# Designing a nanobody against nitrile hydratase subunit beta

The target, nitrile hydratase subunit beta from Rhizobiaceae: MNTANLQLEGLIMAVAAISDTLVAKGVVTHQEIAAALGQAERAVDRDNDHELSDSNRAATLFPIRVLLLANEAAQRGKTFTFSDYAELVGKLT

The starting nanobody, numbered sequentially rather than by an antibody scheme: QVQLVESGGGLVQVGGSLRLSCVVSGSISILNTIGWYRQAPGKRREMVADIYLSGDTDYAGSVKGRFTISRDNAKKTSYLQMNNVKPEDTGVYYCRLFQDRYYWGQGTQVTVSS

Here is the predicted structure of the unmutated complex.
């Protein structure tokens, strides 16, 4: 098990937990979270300056896209488990 | 491996409509970007539309307002709805997927006739 993958997994879970807390307190909606994450997704995927390889672009997109899925699940009343995040992180390595 | 199969191409009258489908199979994750590209004879393959996991879309200026890209993640399928088609829309339409690298389908021919 790779230490960097565990640290990424922990960071993704922490961001999702903070996001869910802000939604629960009425600070933002799930739709607003999705819009913010979507802007980040487009910004990374549309980078045309040729500084990112396909592999590096995919790696950069991964945490943004995991958070998009987690936010969608939370909107439906479902919370990703540690196992769910670990599985998704492992699929890209 | 990832496989993309386009369908729905054919002959369509100027001003008409056509819906293209792209079914993705194999070792795929829904963590991807799906796009449609087209190539007319003697021309370079050009972007038509992209759809991101978020549902955000990008369109080439020449098709904006006439074409709509969508995706159904449960069916692993992307659609390109082509409305108000013009002769310049004639070409081979390719589905493209970016996951860990780019994957391409074999293409489906669209011919716009008067």
């Amino acid at each position: 098990m790779n230490t960097a993958n565990l640290q990424l997994e922990g960071l993704i879970m922490a961001v999702a937990a903070i996001s869910d807390t802000l939604v629960a307190k009425g600070v933002v909606t799930h739709q607003e979270i999705a819009a913010a994450l979507g802007q980040a997704e487009r910004a990374v995927d549309r980078d045309n300056d040729h500084e990112l390889s396909d592999s590096n672009r995919a790696a950069t997109l991964f945490p943004i896209r995991v958070l998009l899925l987690a936010n969608e699940a939370a909107q439906r009343g479902k919370t990703f488990t540690f196992s769910d995040y670990a599985e998704l992180v492992g699929k890209l390595t | 491996q990832v496989q993309l199969v386009e369908s729905g191409g054919g002959l369509v009258q100027v001003g008409g409509s056509l819906r293209l489908s792209c079914v993705v199979s194999g070792s795929i994750s829904i963590l991807n970007t799906i796009g449609w590209y087209r190539q007319a004879p003697g021309k370079r393959r050009e972007m038509v539309a992209d759809i991101y996991l978020s549902g955000d879309t990008d369109y080439a200026g020449s098709v904006k307002g006439r074409f709509t890209i969508s995706r159904d993640n449960a069916k692993k399928t992307s659609y390109l709805q082509m409305n108000n088609v013009k002769p310049e829309d004639t070409g081979v339409y390719y589905c493209r997927l970016f996951q860990d690298r780019y994957y391409w389908g074999q293409g489906t021919q669209v011919t716009v006739s008067s």

All structures and outcomes here are computed predictions, not experimental measurements.

## 1. S54G/Y102L

Problem: The binder's Ser54, in CDR2, hydrogen-bonds to target Glu41 and touches Leu68. Its Tyr102, in CDR3, rests on target Asp54 and hydrogen-bonds to Arg57. True or false: S54G/Y102L is predicted to bind less well than the starting design.

Solution: True, so the starting design remains the running best. The mutant has no reliable placement on the target. Lost side-chain hydrogen bonds may be responsible, at either position.

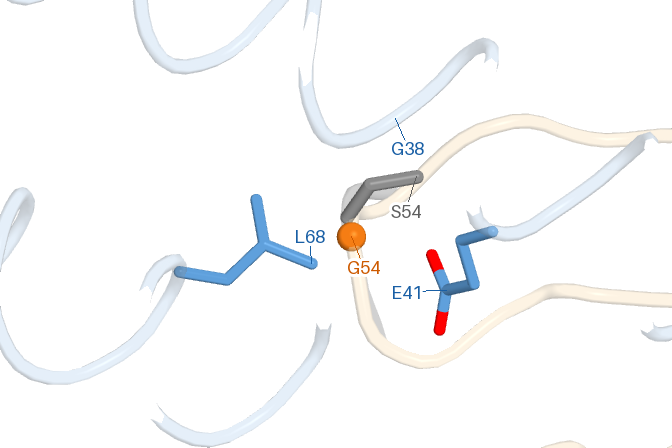
S54G overlaid on the earlier pose, with the old side chain gray, the new residue orange, and target Gly38, Glu41 and Leu68 blue. Throughout, dashed lines are the polar contacts of just the one model drawn; only those that persist from model to model count as bonds in the text.

## 2. T33K

Problem: In the binder's CDR1, Thr33 hydrogen-bonds to target Asp45 and Arg65. What is T33K likely to do to binding?

Solution: It is predicted to enhance it, and this mutant becomes the running best. Lys33 forms a salt bridge with target Asp45, which probably outweighs repulsion from nearby Arg57. Neighbouring contacts change too: binder Ser29 and Ile30 now meet target Leu88, and binder Asn32 replaces Leu31 against target Arg65.

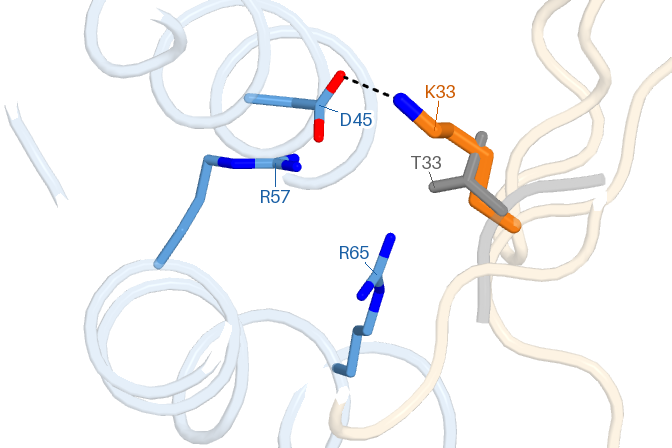
T33K with target Asp45, Arg57 and Arg65.

## 3. I30S

Problem: Binder Ile30, in CDR1, lies against target Leu88. What is your verdict on I30S: tighter, looser or the same binding?

Solution: Much looser, by prediction, and no dependable complex emerges. Small, polar serine is probably a poor substitute for isoleucine against a hydrophobic partner.

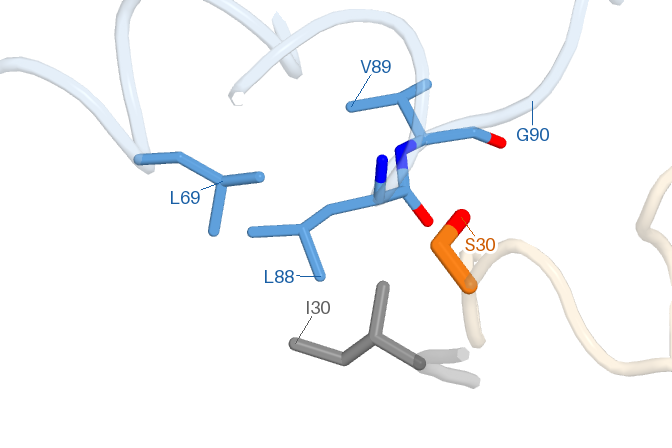
I30S overlaid on the earlier pose, near target Leu69, Leu88 and Val89.

## 4. N32F

Problem: Binder Asn32, in CDR1, touches target Arg65 and hydrogen-bonds to the backbone of Val89. Tighter or looser binding after N32F?

Solution: Neither, really, in the prediction, and the edit is set aside. Phe32 lies against target Arg65, Leu69 and Val89, so added packing may roughly repay the lost hydrogen bond.

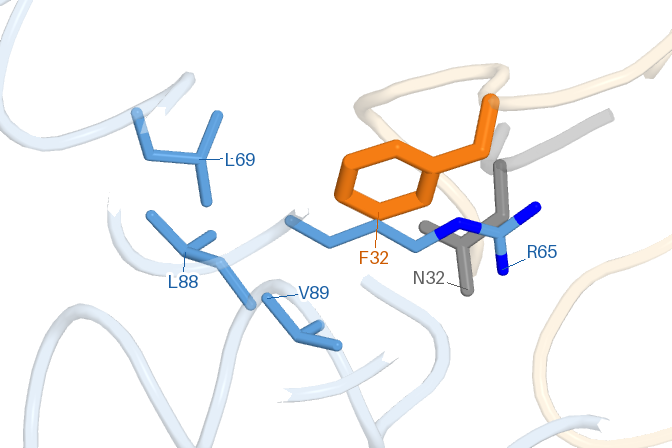
N32F with target Arg65, Leu69, Leu88 and Val89.

## 5. I30G/N32F

Problem: Binder Ile30 contacts target Leu88, while binder Asn32 meets target Arg65 and Val89. True or false: with I30G/N32F, predicted binding falls below that of the running best.

Solution: True, by a wide margin, and the bound arrangement is uncertain. Since N32F alone changes little, the likelier cause is glycine, which removes a hydrophobic side chain and makes the loop more flexible.

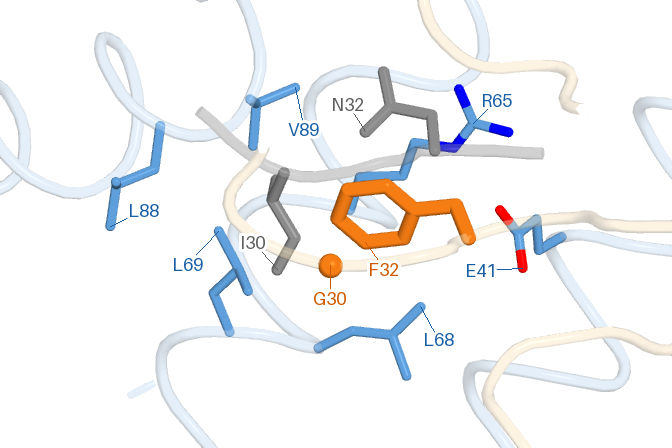
I30G/N32F with target Arg65, Leu69, Leu88 and Val89.

## 6. I30M/Y102N

Problem: Binder Ile30 sits on target Leu88, and binder Tyr102 engages target Asp54 and Arg57. What is I30M/Y102N likely to do to binding?

Solution: It is expected to diminish it. The new contacts cannot be assigned. Flexible methionine may fit less snugly than branched isoleucine, or asparagine may replace tyrosine poorly; the pair cannot tell us which.

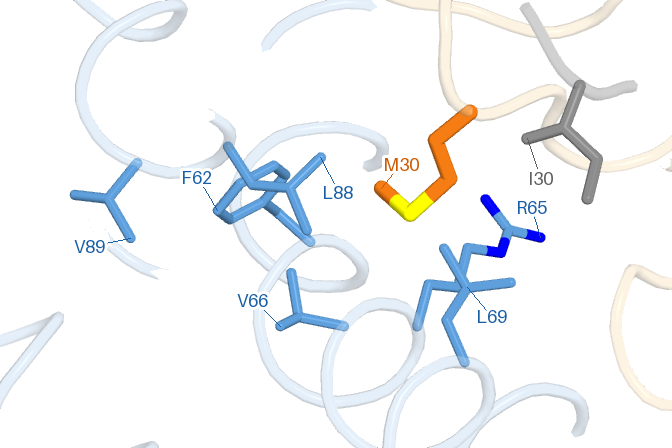
I30M with target Phe62, Arg65, Leu69 and Leu88.

## 7. Y52W/S54P

Problem: In CDR2, binder Tyr52 lies across target Glu41, Arg42 and Asp45, hydrogen-bonding to the last. Binder Ser54 bonds to target Glu41 through backbone and side chain. Your verdict on Y52W/S54P: tighter, looser or the same?

Solution: Far looser, as modelled, with no convincing fit. Proline has neither a backbone NH nor a hydroxyl to offer, and tryptophan may crowd the target helix. Either could account for the loss.

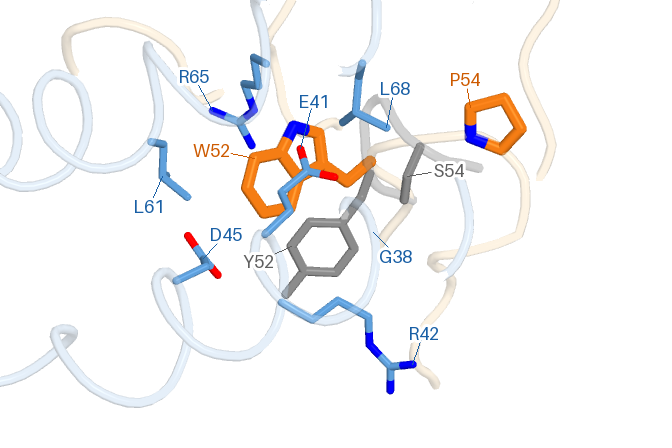
Y52W/S54P overlaid on the earlier pose, near target Glu41, Arg42, Asp45 and Leu68.

## 8. Y102T

Problem: Binder Tyr102 leans on target Asp54 and hydrogen-bonds to Arg57. Tighter or looser after Y102T?

Solution: Neither: predicted binding is about the same, and the running best stands. Thr102 hydrogen-bonds to target Asp54 through backbone and hydroxyl, and binder Asp100 gains a backbone-to-backbone bond with target Ser55. These plausibly compensate for the missing tyrosine.

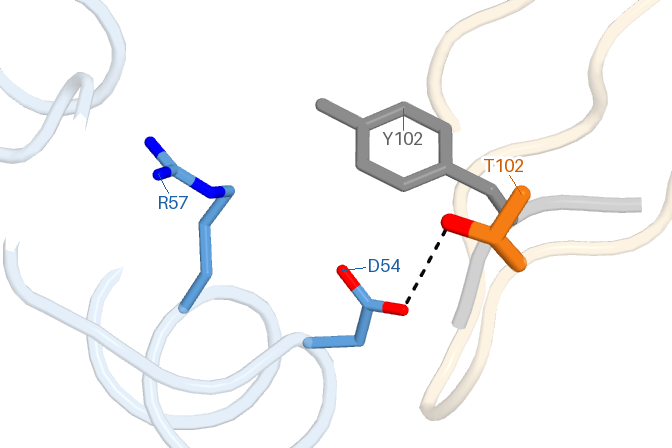
Y102T with target Asp54 and Arg57.

## 9. Q99I

Problem: Binder Gln99, in CDR3, only grazes target Ala58. True or false: Q99I is expected to bind less well than the running best.

Solution: True. No clear binding position is found, and so faint an original contact does not explain the decline. Branched isoleucine might alter the loop's shape.

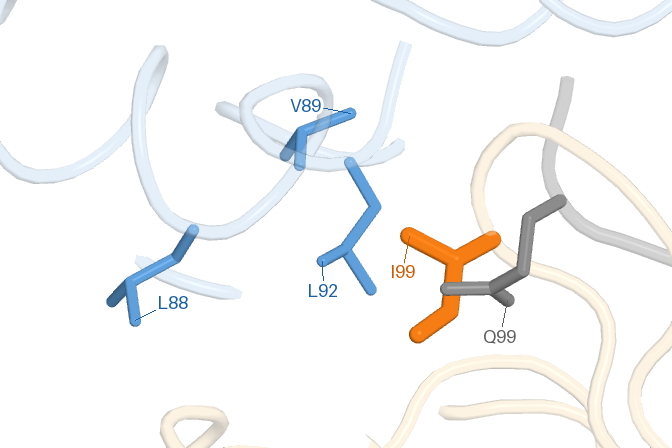
Q99I with target Leu88, Val89 and Leu92.

## 10. S54R

Problem: Binder Ser54 hydrogen-bonds to target Glu41 and nestles against Leu68. What is S54R likely to do to binding?

Solution: Diminish it sharply, the prediction says, leaving the complex poorly defined. Although arginine could in principle pair with glutamate, this spot seems to need a small hydrogen-bonding side chain.

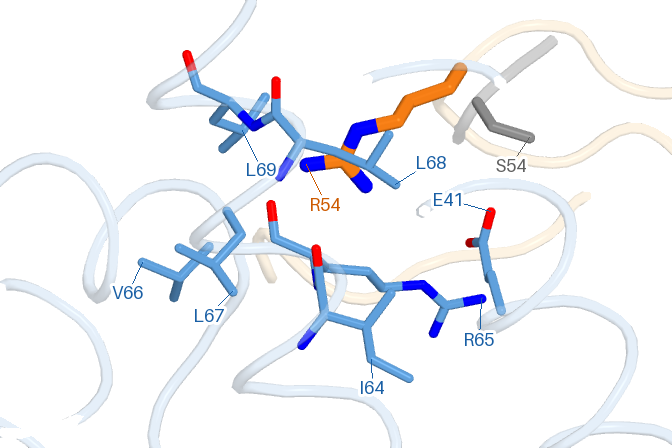
S54R overlaid on the earlier pose, near target Glu41, Arg65 and Leu68.

## 11. K33N

Problem: Binder Lys33 forms a salt bridge with target Asp45, close to Arg57. Your verdict on K33N: tighter, looser or the same?

Solution: Much looser, as computed, with no trustworthy contacts to inspect. Asparagine, like the original threonine, is short and neutral, suggesting that lysine's charge and reach matter.

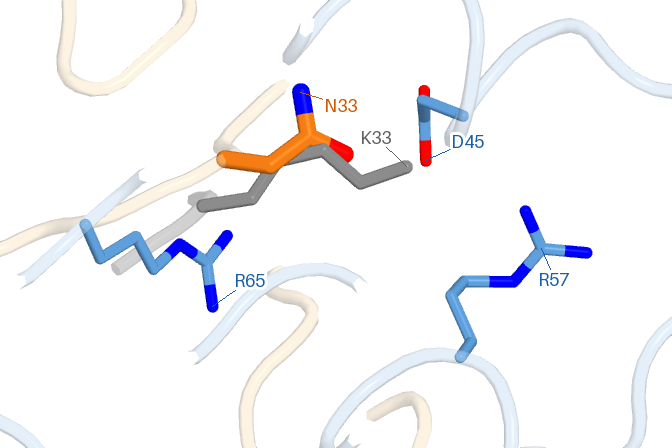
K33N with target Asp45, Arg57 and Arg65.

## 12. S29L

Problem: Binder Ser29, in CDR1, touches target Leu88. Tighter or looser after S29L?

Solution: Looser, by prediction, and the mutant cannot be placed with confidence. Pairing leucine with leucine sounds favorable, so the known contact does not explain this result.

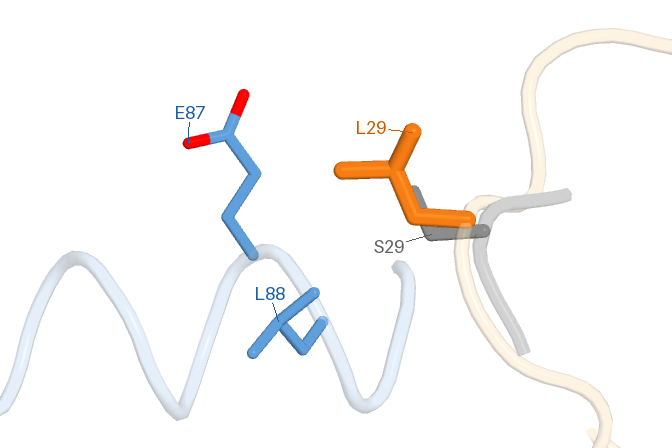
S29L with target Glu87 and Leu88.

## 13. T57L

Problem: Binder Thr57, in CDR2, just brushes target Arg42. True or false: with T57L, predicted binding is weaker than that of the running best.

Solution: False; it is predicted to bind better and becomes the running best. Leu57 still hardly reaches the target. Elsewhere, binder Ile30 gains contact with target Leu69, and binder Arg101 with target Asp54. Nothing local explains the gain, which may be indirect.

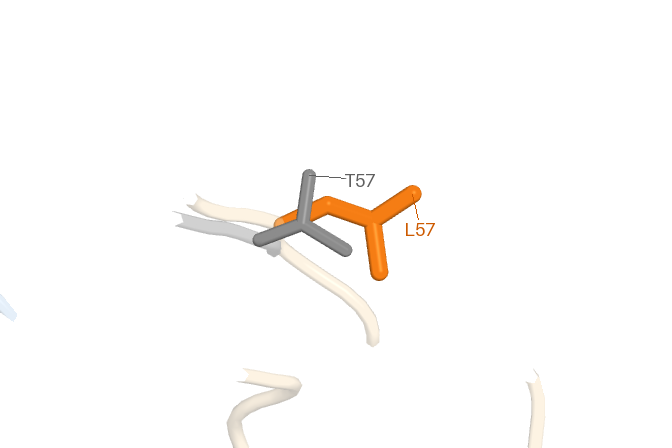
T57L, with no target residue close enough to draw.

## 14. Y103R

Problem: Binder Tyr103, in CDR3, makes no lasting contact with the target. What is Y103R likely to do to binding?

Solution: It is predicted to diminish it greatly. The bound geometry is unresolved, and contacts offer no explanation. Perhaps the tyrosine supports CDR3 from within the nanobody.

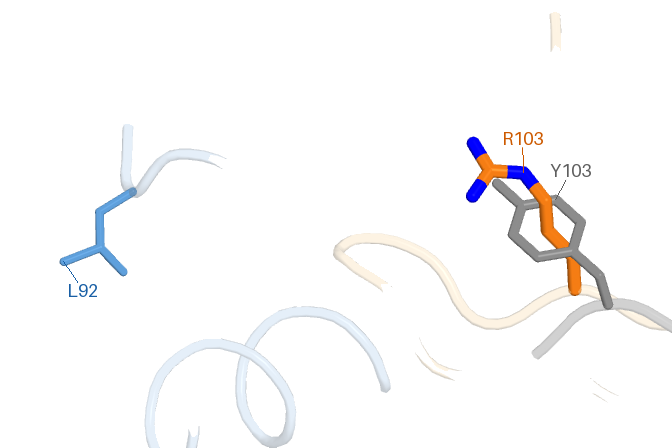
Y103R with target Leu92.

## 15. D56E/R101K

Problem: Binder Asp56, in CDR2, rests on target Arg42, and binder Arg101, in CDR3, on target Asp54. Your verdict on D56E/R101K: tighter, looser or the same?

Solution: About the same, as modelled, and neither edit is kept. Glu56 touches target Gly38 instead, while Lys101 keeps the contact with target Asp54. Both edits preserve charge, which may be why little changes.

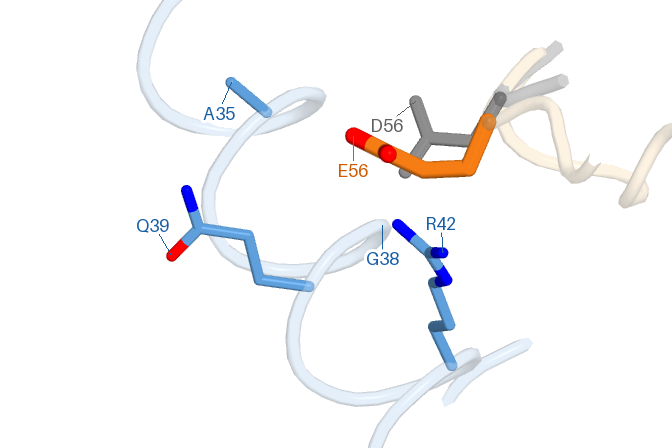
D56E with target Gly38, Gln39 and Arg42.

## 16. N32F/Y52F

Problem: Binder Asn32 touches target Arg65 and bonds to the Val89 backbone. Binder Tyr52 covers target Glu41, Arg42 and Asp45, hydrogen-bonding to Asp45. Tighter or looser after N32F/Y52F?

Solution: Tighter, by prediction, and both edits join the running best. Phe32 presses against target Arg65 and Val89, and Phe52 keeps tyrosine's packing; both positions give up their hydrogen bonding. The backbone of binder Gln99 gains a bond to target Arg65. Ring packing apparently suffices here. N32F alone is neutral in an earlier background and Y52F is untested alone, so neither earns sole credit.

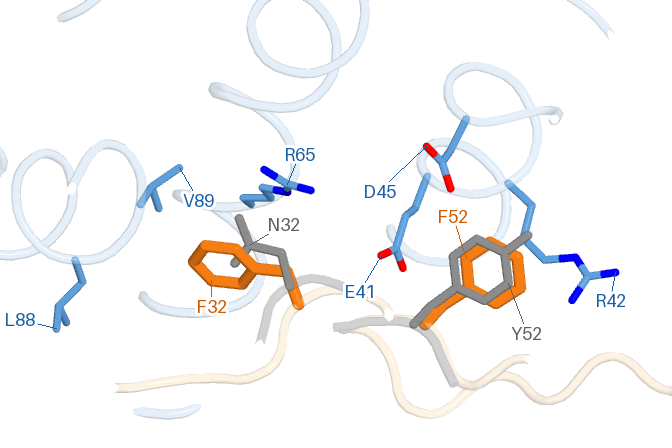
N32F/Y52F with target Glu41, Arg42, Asp45, Arg65 and Val89.

## 17. F98V

Problem: Binder Phe98, in CDR3, sits among target Asp54, Arg57, Ala58 and Leu61. True or false: F98V is predicted to bind less well than the running best.

Solution: True, far less well. Val98 holds no stable contact, the binder shifts, and its Gln99, Arg101 and Tyr102 lose interactions too. The large ring probably anchors the loop.

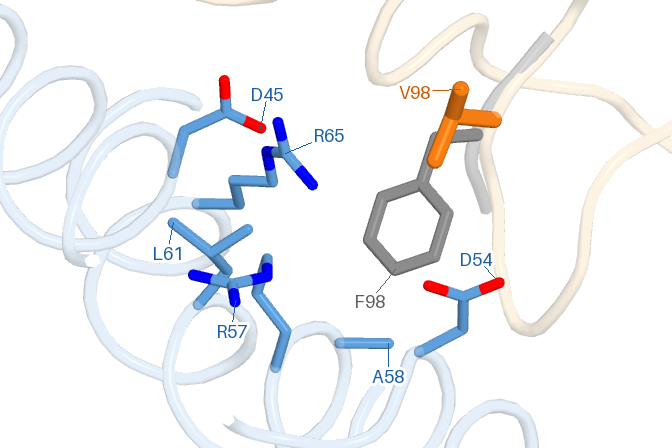
F98V with target Asp54, Arg57, Ala58 and Leu61.

## 18. D58E/Y102T

Problem: Binder Asp58, in CDR2, forms a salt bridge with target Arg42. Binder Tyr102 now hydrogen-bonds to target Asp47 and Arg57, and through its backbone to target Asp54. What is D58E/Y102T likely to do to binding?

Solution: It is expected to enhance it, and both edits are kept. Glu58 loses the salt bridge, while Thr102 bonds to target Asp54 through backbone and hydroxyl. Binder Phe32 also reaches target Leu88. These gains may outweigh the losses, but Y102T alone is neutral in an earlier background, so the credit stays with the pair.

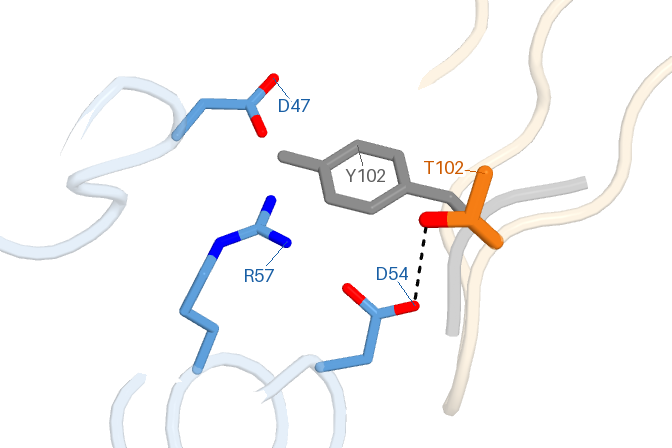
Y102T with target Asp47, Asp54 and Arg57.

## What this target wants from a binder

The overall best carries N32F/T33K/Y52F/T57L/D58E/Y102T: QVQLVESGGGLVQVGGSLRLSCVVSGSISILFKIGWYRQAPGKRREMVADIFLSGDLEYAGSVKGRFTISRDNAKKTSYLQMNNVKPEDTGVYYCRLFQDRTYWGQGTQVTVSS

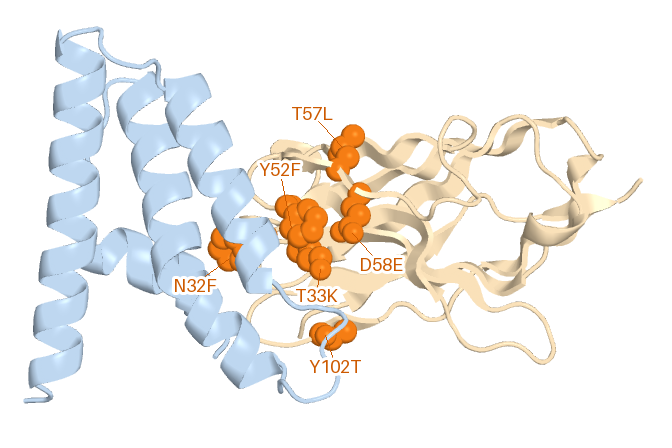
The final complex, with the target pale blue, the binder pale orange, and side chains that differ from the start as orange spheres.

This design is predicted to bind far better than the start, with moderate confidence in its modelled interface.

In the binder's CDR1, the predictions favor a long, positive side chain at 33, where lysine finally pairs with target Asp45 and Asp47. They also favor hydrophobic Ile30 against target Leu69 and Leu88. In CDR2, they favor small, polar Ser54 beside target Glu41, and a phenyl ring at 52 across target Glu41, Arg42 and Asp45. In CDR3, they favor the large aromatic Phe98 against the target helix running through Asp54 and Leu61.

Binder Phe32 with Phe52, and Glu58 with Thr102, are supported as pairs, while Leu57 seems to help indirectly.

The predictions argue against shrinking binder positions 30 or 98, neutralizing 33, or putting arginine at 54. They also disfavor S29L, Q99I and Y103R: a residue with little contact is not necessarily free to change.